# Designing a nanobody for a helical patch rich in arginine and histidine

How does a binder grip a surface crowded with arginines and histidines? Arginine is positively charged and well hydrated, so covering it has a cost, while histidine offers both a flat ring and nitrogens that need hydrogen-bond partners. A largely helical site on a DUF7344 domain-containing protein from Halomicrobium poses this problem to a nanobody. All structures here are models, and every effect on binding is predicted rather than measured.

Target sequence: MTEHGSLPTDASDDKPDHVLRLLASETRRATLRELRSEPSRSLDALADAVADSGDVSVESTERLSRRLHHCHLPRLETAGVCRYDPDKSRVDYVGDETVEAVLSLLEE

Starting nanobody: QVQLQESGGGLVQPGGSLRLSCAASGFTSGTVGMSWVRQAPGEGREWVSSINLNVGYIYYDDSVKGRFTIARDNVKNTLYLLMDSLKSDDTAVYYCTTDLRDDGSDSFEDVWGQGTQVTVSS

Here is the predicted structure of the unmutated complex.
Amino acid sequence: MTEHGSLPTDASDDKPDHVLRLLASETRRATLRELRSEPSRSLDALADAVADSGDVSVESTERLSRRLHHCHLPRLETAGVCRYDPDKSRVDYVGDETVEAVLSLLEE
Amino acid sequence: QVQLQESGGGLVQPGGSLRLSCAASGFTSGTVGMSWVRQAPGEGREWVSSINLNVGYIYYDDSVKGRFTIARDNVKNTLYLLMDSLKSDDTAVYYCTTDLRDDGSDSFEDVWGQGTQVTVSS
Repeated sequence: MTEHGSLPTDASDDKPDHVLRLLASETRRATLRELRSEPSRSLDALADAVADSGDVSVESTERLSRRLHHCHLPRLETAGVCRYDPDKSRVDYVGDETVEAVLSLLEE
Repeated sequence: QVQLQESGGGLVQPGGSLRLSCAASGFTSGTVGMSWVRQAPGEGREWVSSINLNVGYIYYDDSVKGRFTIARDNVKNTLYLLMDSLKSDDTAVYYCTTDLRDDGSDSFEDVWGQGTQVTVSS
């Protein structure tokens, strides 16, 4: 018997849930805000902007840059929100309708 | 408990080469990368190079690109920094450190080695 309860998106990656997990990090939220403002930046310029925003507690800009490289930018790239070129240390904002909508709600 | 130990520093003439090693005793599940960070006397810490353990992304500071090479031996849990064409500006203590995942819920501190001195002088 064919189950009609199977969702068309049986991949189990509920997009709203993925977006909420993506945006759970203060650092990722601040990063996205800075990328919306200037959509193409070097890694260093992005780290400086996030650190200067006052939106996150930053031990040092050097440590922030390392976390962006290792953790935050790869996750944002996998989510389709940005492109990160580690060889050139460049970040380009792509955006995503759902991510933008949720981020705007959290900013309220 | 992760422990990091650097070695391979020393005194070298300009244009010379050194290979730094960082032996790691193991990693926690939160470790996403390893980095070389250096600090010259009276200066802040400077991120030199990194390798991401999952996606393999590599970073080099602009001042060392083309001269330094980062590599990792996954079997030995050892991080290397191959330093060629050394300049006096490369004089510093070089630290190996872990890079931890930041999920918004973690508060782990980075693990640091004791550092190894590199001195470039004629």

Residues are numbered sequentially along each chain, not by an antibody scheme. CDR1, CDR2 and CDR3 are the nanobody's binding loops. Each round makes substitutions in the baseline, the best design so far.

## Round 1: Y59N and D110M

Binder Y59, in CDR2, rests against target L43 and H69. Binder D110, in CDR3, forms salt bridges with target R63, R66 and R67. What happens with Y59N and D110M together?

Result: Predicted affinity decreases, and the baseline stays. The variant has no reliable modeled position. Losing the ring, the charge or both could be responsible.

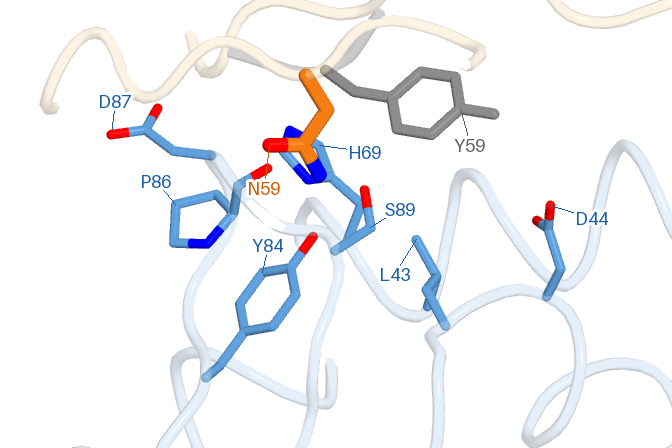
Y59N overlaid on the earlier pose, with the old side chain gray, the new one orange and target residues, including L43 and H69, blue. The close-ups each come from a single predicted structure, whose polar contacts are dashed; the text counts only contacts that most of the models share.

## Round 2: F108Q

In CDR3, F108 only grazes target R63 and R67. What does F108Q, trading a ring for an amide, do?

Result: Computed binding is about the same, so F108 stays. The glutamine makes a backbone hydrogen bond to target R63, which apparently adds little.

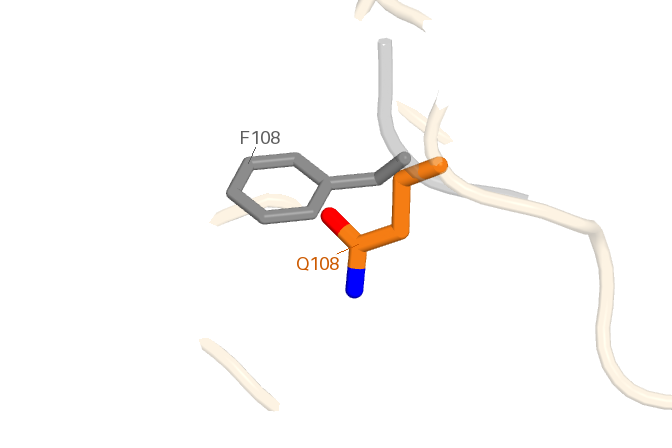
F108Q, with no target residue near enough to draw.

## Round 3: D110E

Binder D110 pairs with target R63, R66 and R67. How does D110E, with the same charge and an extra methylene, fare?

Result: Predicted affinity increases, and E110 joins the baseline. It keeps the salt bridges and also packs against target R63, so longer reach probably suits this cluster. Elsewhere, binder D106 gains a hydrogen bond to target S25 and binder F108 meets target C71, while some contacts with target H70 and R67 go.

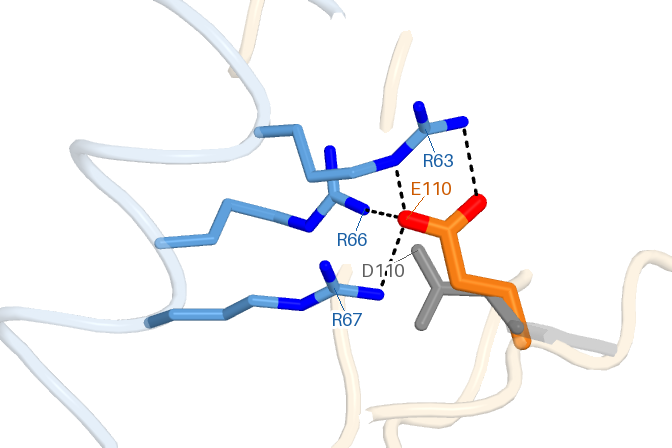
D110E beside target R63, R66 and R67.

## Round 4: D103E

D103, in CDR3, has no lasting contact with the target. Does the same lengthening, D103E, matter here?

Result: The predicted effect is neutral, and D103 stays. The glutamate also lacks a steady partner, so its reach seems to go unused.

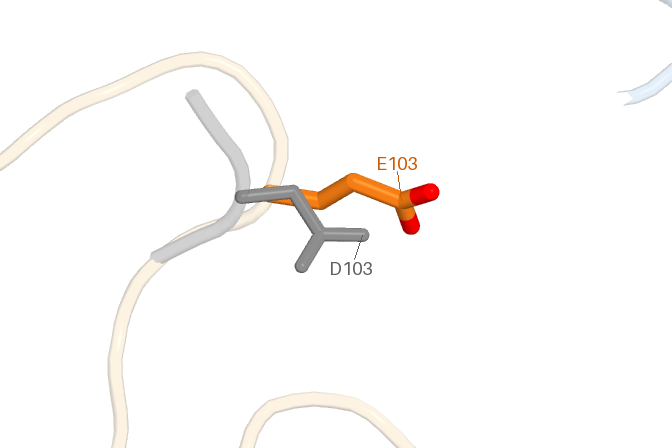
D103E, with no target residue within drawing range.

## Round 5: N52S and G104P

N52, in CDR2, lies against target H70 and hydrogen-bonds to its backbone. G104, in CDR3, has no steady target contact. What follows from N52S with G104P?

Result: Computed binding goes up, and both substitutions carry forward. Binder S52 still touches target H70 but lacks the hydrogen bond, and P104 finds no lasting partner. Binder V32 and F108 gain packing against target H70 and H72, respectively. Serine may make room, or proline may stiffen the loop, but neither is tested alone.

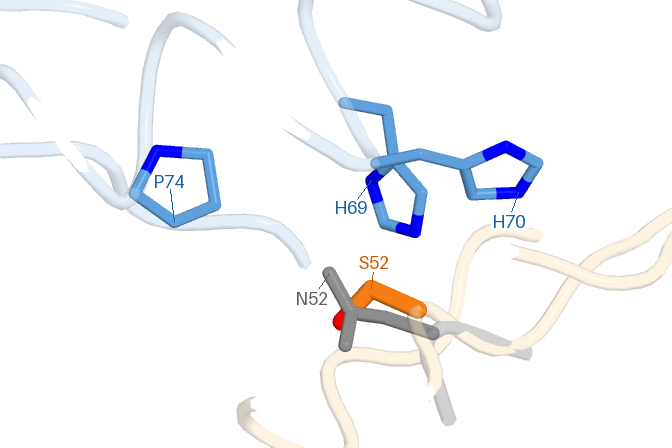
N52S near target H69, H70 and P74.

## Round 6: R101Y

R101, in CDR3, sits near target R75, which is also positive. How does the neutral aromatic substitution R101Y compare?

Result: It is predicted to strengthen binding and enters the baseline. Y101 hydrogen-bonds to target R28 and lies against target C71, H72 and R75, likely replacing repulsion with packing. Binder D103 gains a salt bridge to target R75. Binder D106 loses its bridge to target R28 but gains a hydrogen bond to the backbone of target E26.

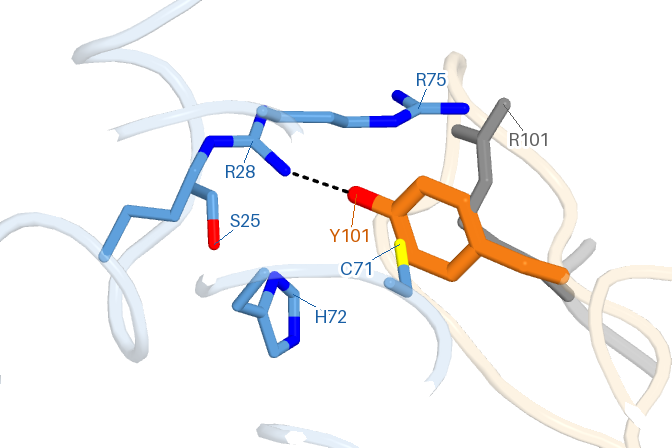
R101Y among target S25, R28, C71, H72 and R75.

## Round 7: D103E

Binder D103 now forms a salt bridge with target R75. What does D103E do in this setting?

Result: Predicted affinity is essentially unchanged, and the baseline keeps D103. Glutamate makes the same bridge, suggesting that either length serves.

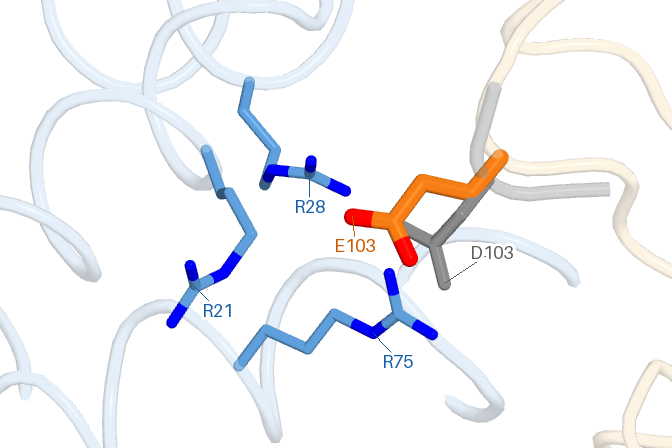
D103E with target R21, R28 and R75.

## Round 8: E110R

Binder E110 pairs with target R63, R66 and R67. What is the effect of reversing its charge with E110R?

Result: Computed binding goes down sharply, and E110 stays. No dependable pose emerges. Repulsion between the new arginine and the target's arginines is the likely cause.

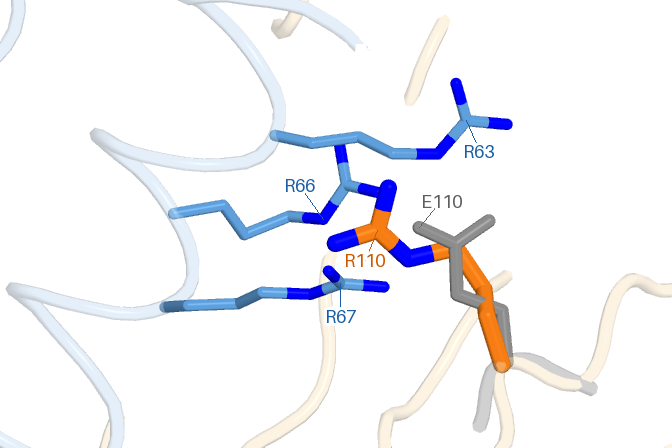
E110R overlaid on the earlier pose, with target R63, R66 and R67.

## Round 9: S35R

S35, in CDR1, lightly brushes target R66 and H70. How does S35R, with its long, positive side chain, fare?

Result: The predicted effect is strongly negative, so S35 stays. The arginine presses against the like-charged target R66, the pose shifts, and binder framework residue W47 loses its packing against target L43, E62 and S65. Both bulk and charge may contribute.

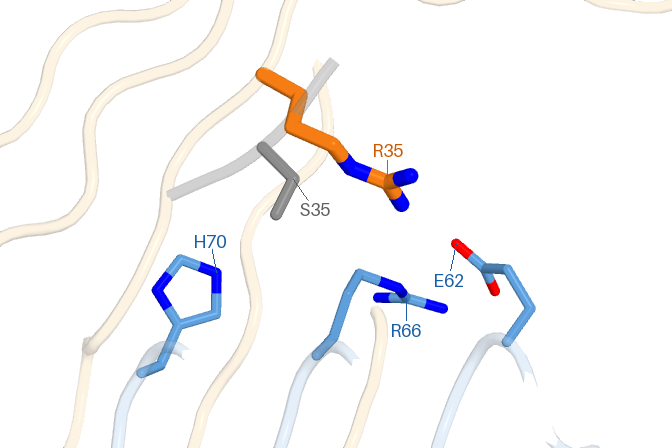
S35R near target E62, R66 and H70.

## Round 10: D106F

D106, in CDR3, touches target S25 and hydrogen-bonds to it and to the backbone of target E26. What happens when D106F puts a nonpolar ring there?

Result: Predicted affinity decreases greatly, and the baseline stands. Phenylalanine's side chain cannot make those hydrogen bonds and finds no steady contact. CDR2 also loses packing against target H70 and P74, suggesting that the disturbance spreads.

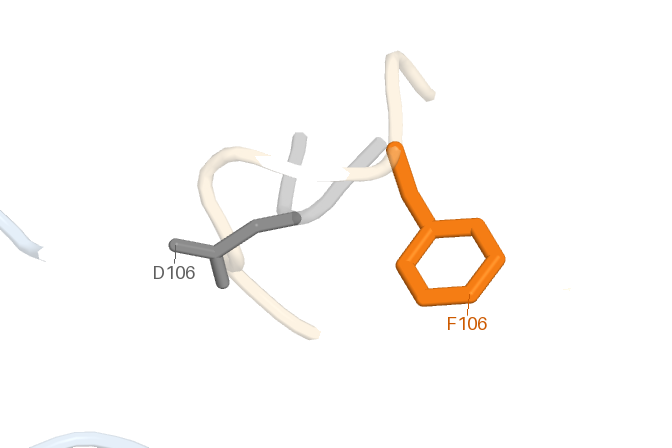
D106F, with the old binder overlaid on the new pose and no target residue near enough to draw.

## Round 11: D106G

Binder D106 still hydrogen-bonds to target S25 and the E26 backbone. What if D106G removes the side chain altogether?

Result: Computed binding goes down, and D106 stays. Glycine makes no lasting target contact. Since small and large replacements both lower predicted affinity, the aspartate's hydrogen bonds probably matter in themselves.

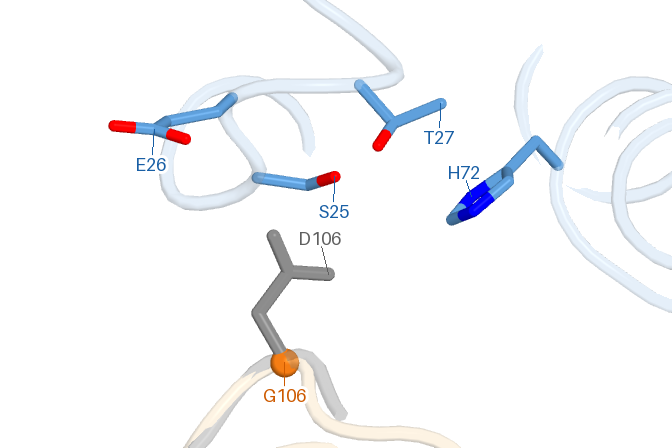
D106G with target S25, E26, T27 and H72.

## Round 12: I58V

I58, in CDR2, has only glancing contact with target H69 and P86. Does trimming a carbon with I58V make a difference?

Result: Computed binding holds roughly level, and I58 remains. Valine skims the same residues, so the extra carbon appears to contribute little.

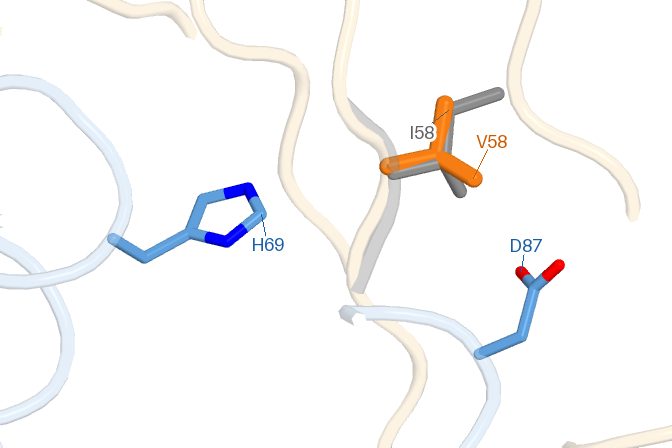
I58V near target H69 and D87.

## Round 13: F108M

In the current baseline, binder F108 lies against target R67, C71 and H72. How does F108M, flexible but still hydrophobic, compare?

Result: It is predicted to weaken binding and is dropped. Methionine retains only the contact with target R67, and binder E110 loses its salt bridge to that arginine. The ring probably covers this patch better. It was scarcely engaged in round 2, which may explain why it was replaceable then.

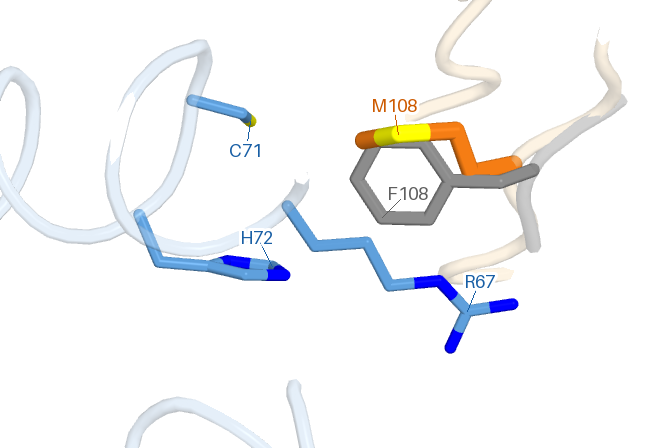
F108M beside target R67, C71 and H72.

## Round 14: S35T and F108E

Binder S35 grazes target R66 and H70, while binder F108 covers target R67, C71 and H72. What comes of adding a methyl with S35T and an acid with F108E?

Result: Predicted affinity decreases steeply, and neither substitution is kept. The variant cannot be placed with confidence. Losing the ring is a plausible cause, given round 13, but threonine may also contribute.

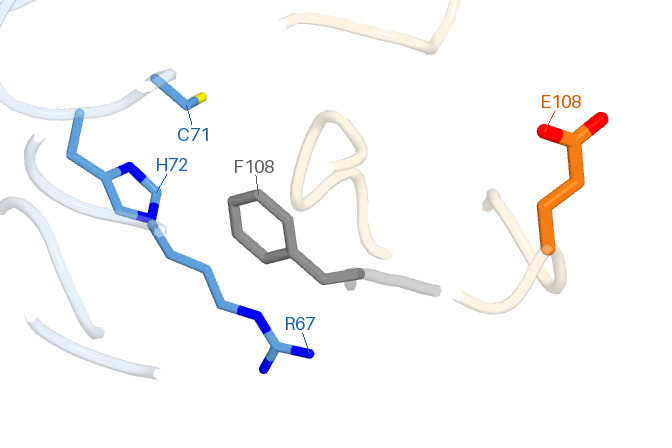
F108E overlaid on the earlier pose, with target R67, C71 and H72.

## Round 15: Y101G and F108Q

Binder Y101 contacts target R28, C71, H72 and R75, and binder F108 contacts target R67, C71 and H72. What do Y101G and F108Q do together?

Result: The predicted effect is large and negative, so both rings stay. Glycine merely brushes target R67 and C71, and glutamine has no steady contact. Lost aromatic packing is the likely reason, though each substitution's share is unknown.

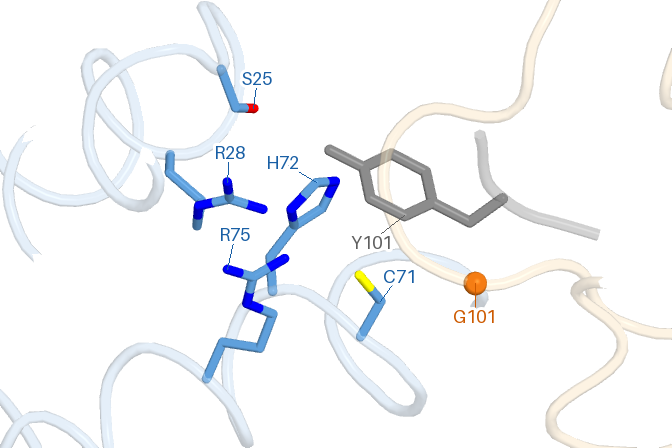
Y101G among target S25, R28, C71, H72 and R75.

## Round 16: Y101D

Binder Y101 hydrogen-bonds to target R28 and packs against target C71, H72 and R75. How does Y101D, placing an acid near those arginines, fare?

Result: Computed binding goes down a long way, and Y101 stays. Aspartate forms a salt bridge with target R75, but the tyrosine's packing and hydrogen bond vanish, and binder S50 and S52 stop packing against target H70. Complementary charge apparently cannot replace the ring.

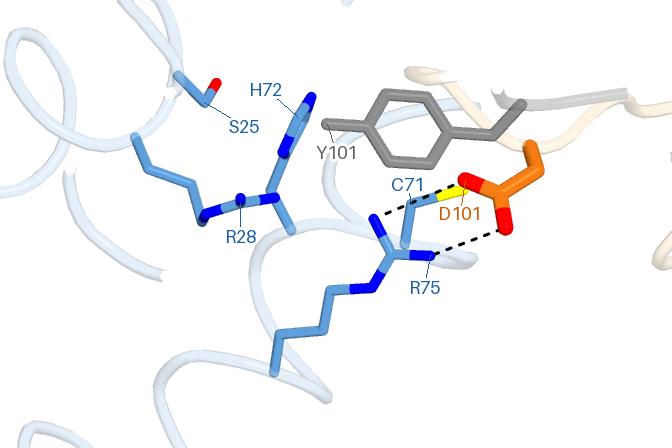
Y101D with target S25, R28, C71, H72 and R75.

## Round 17: E110Q

Binder E110 packs against target R63 and forms salt bridges with R63, R66 and R67. What does E110Q, similar in shape but neutral, do?

Result: It is predicted to weaken binding greatly, and E110 stays. Glutamine offers only a hydrogen bond to target R66. With size nearly constant, this points to negative charge as the main requirement.

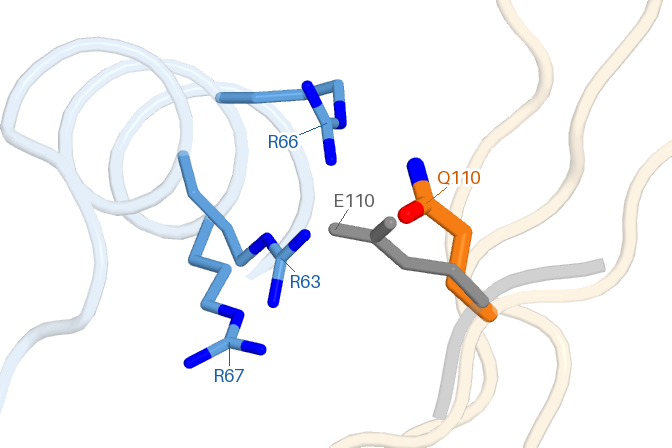
E110Q beside target R63, R66 and R67.

## The resulting design

The best design is the baseline set in round 6, carrying N52S, R101Y, G104P and D110E. Its predicted binding is far stronger than that of the starting nanobody.

Final nanobody: QVQLQESGGGLVQPGGSLRLSCAASGFTSGTVGMSWVRQAPGEGREWVSSISLNVGYIYYDDSVKGRFTIARDNVKNTLYLLMDSLKSDDTAVYYCTTDLYDDPSDSFEEVWGQGTQVTVSS

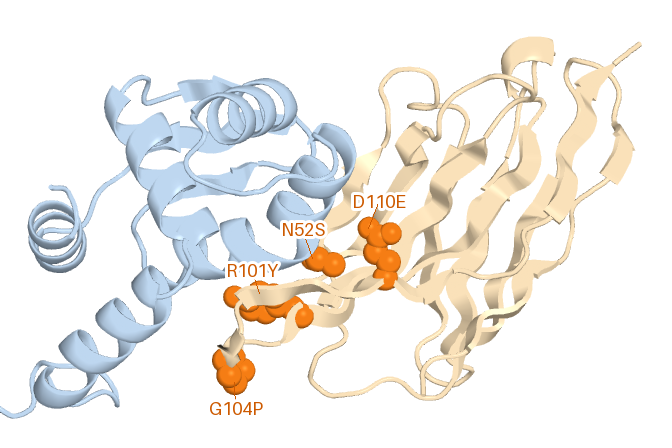
The whole final complex, with the target pale blue, the binder pale orange and side chains that differ from the start as orange spheres.

## What this target wants from a binder

The predictions favor an acid at binder position 110, facing target R63, R66 and R67, with glutamate ahead of aspartate. Around target C71 and H72 they favor aromatic rings, supplied by binder Y101 and F108. They also favor binder D106 as a hydrogen-bond partner for target S25 and the E26 backbone. Binder S52 and P104 are supported only as a pair.

In the modeled complex, binder W47, Y57 and Y59 add aromatic contacts around target L43, H69 and Y84, and binder D99 engages target R66 and H70, though none is varied alone. Conservative changes at binder positions 58 and 103 have little predicted effect.

The predictions argue against arginine at binder positions 35, 101 and 110, against neutralizing E110 or stripping the hydrogen bonds from D106, and against trading a well-packed ring for an acid simply because the target is positive nearby.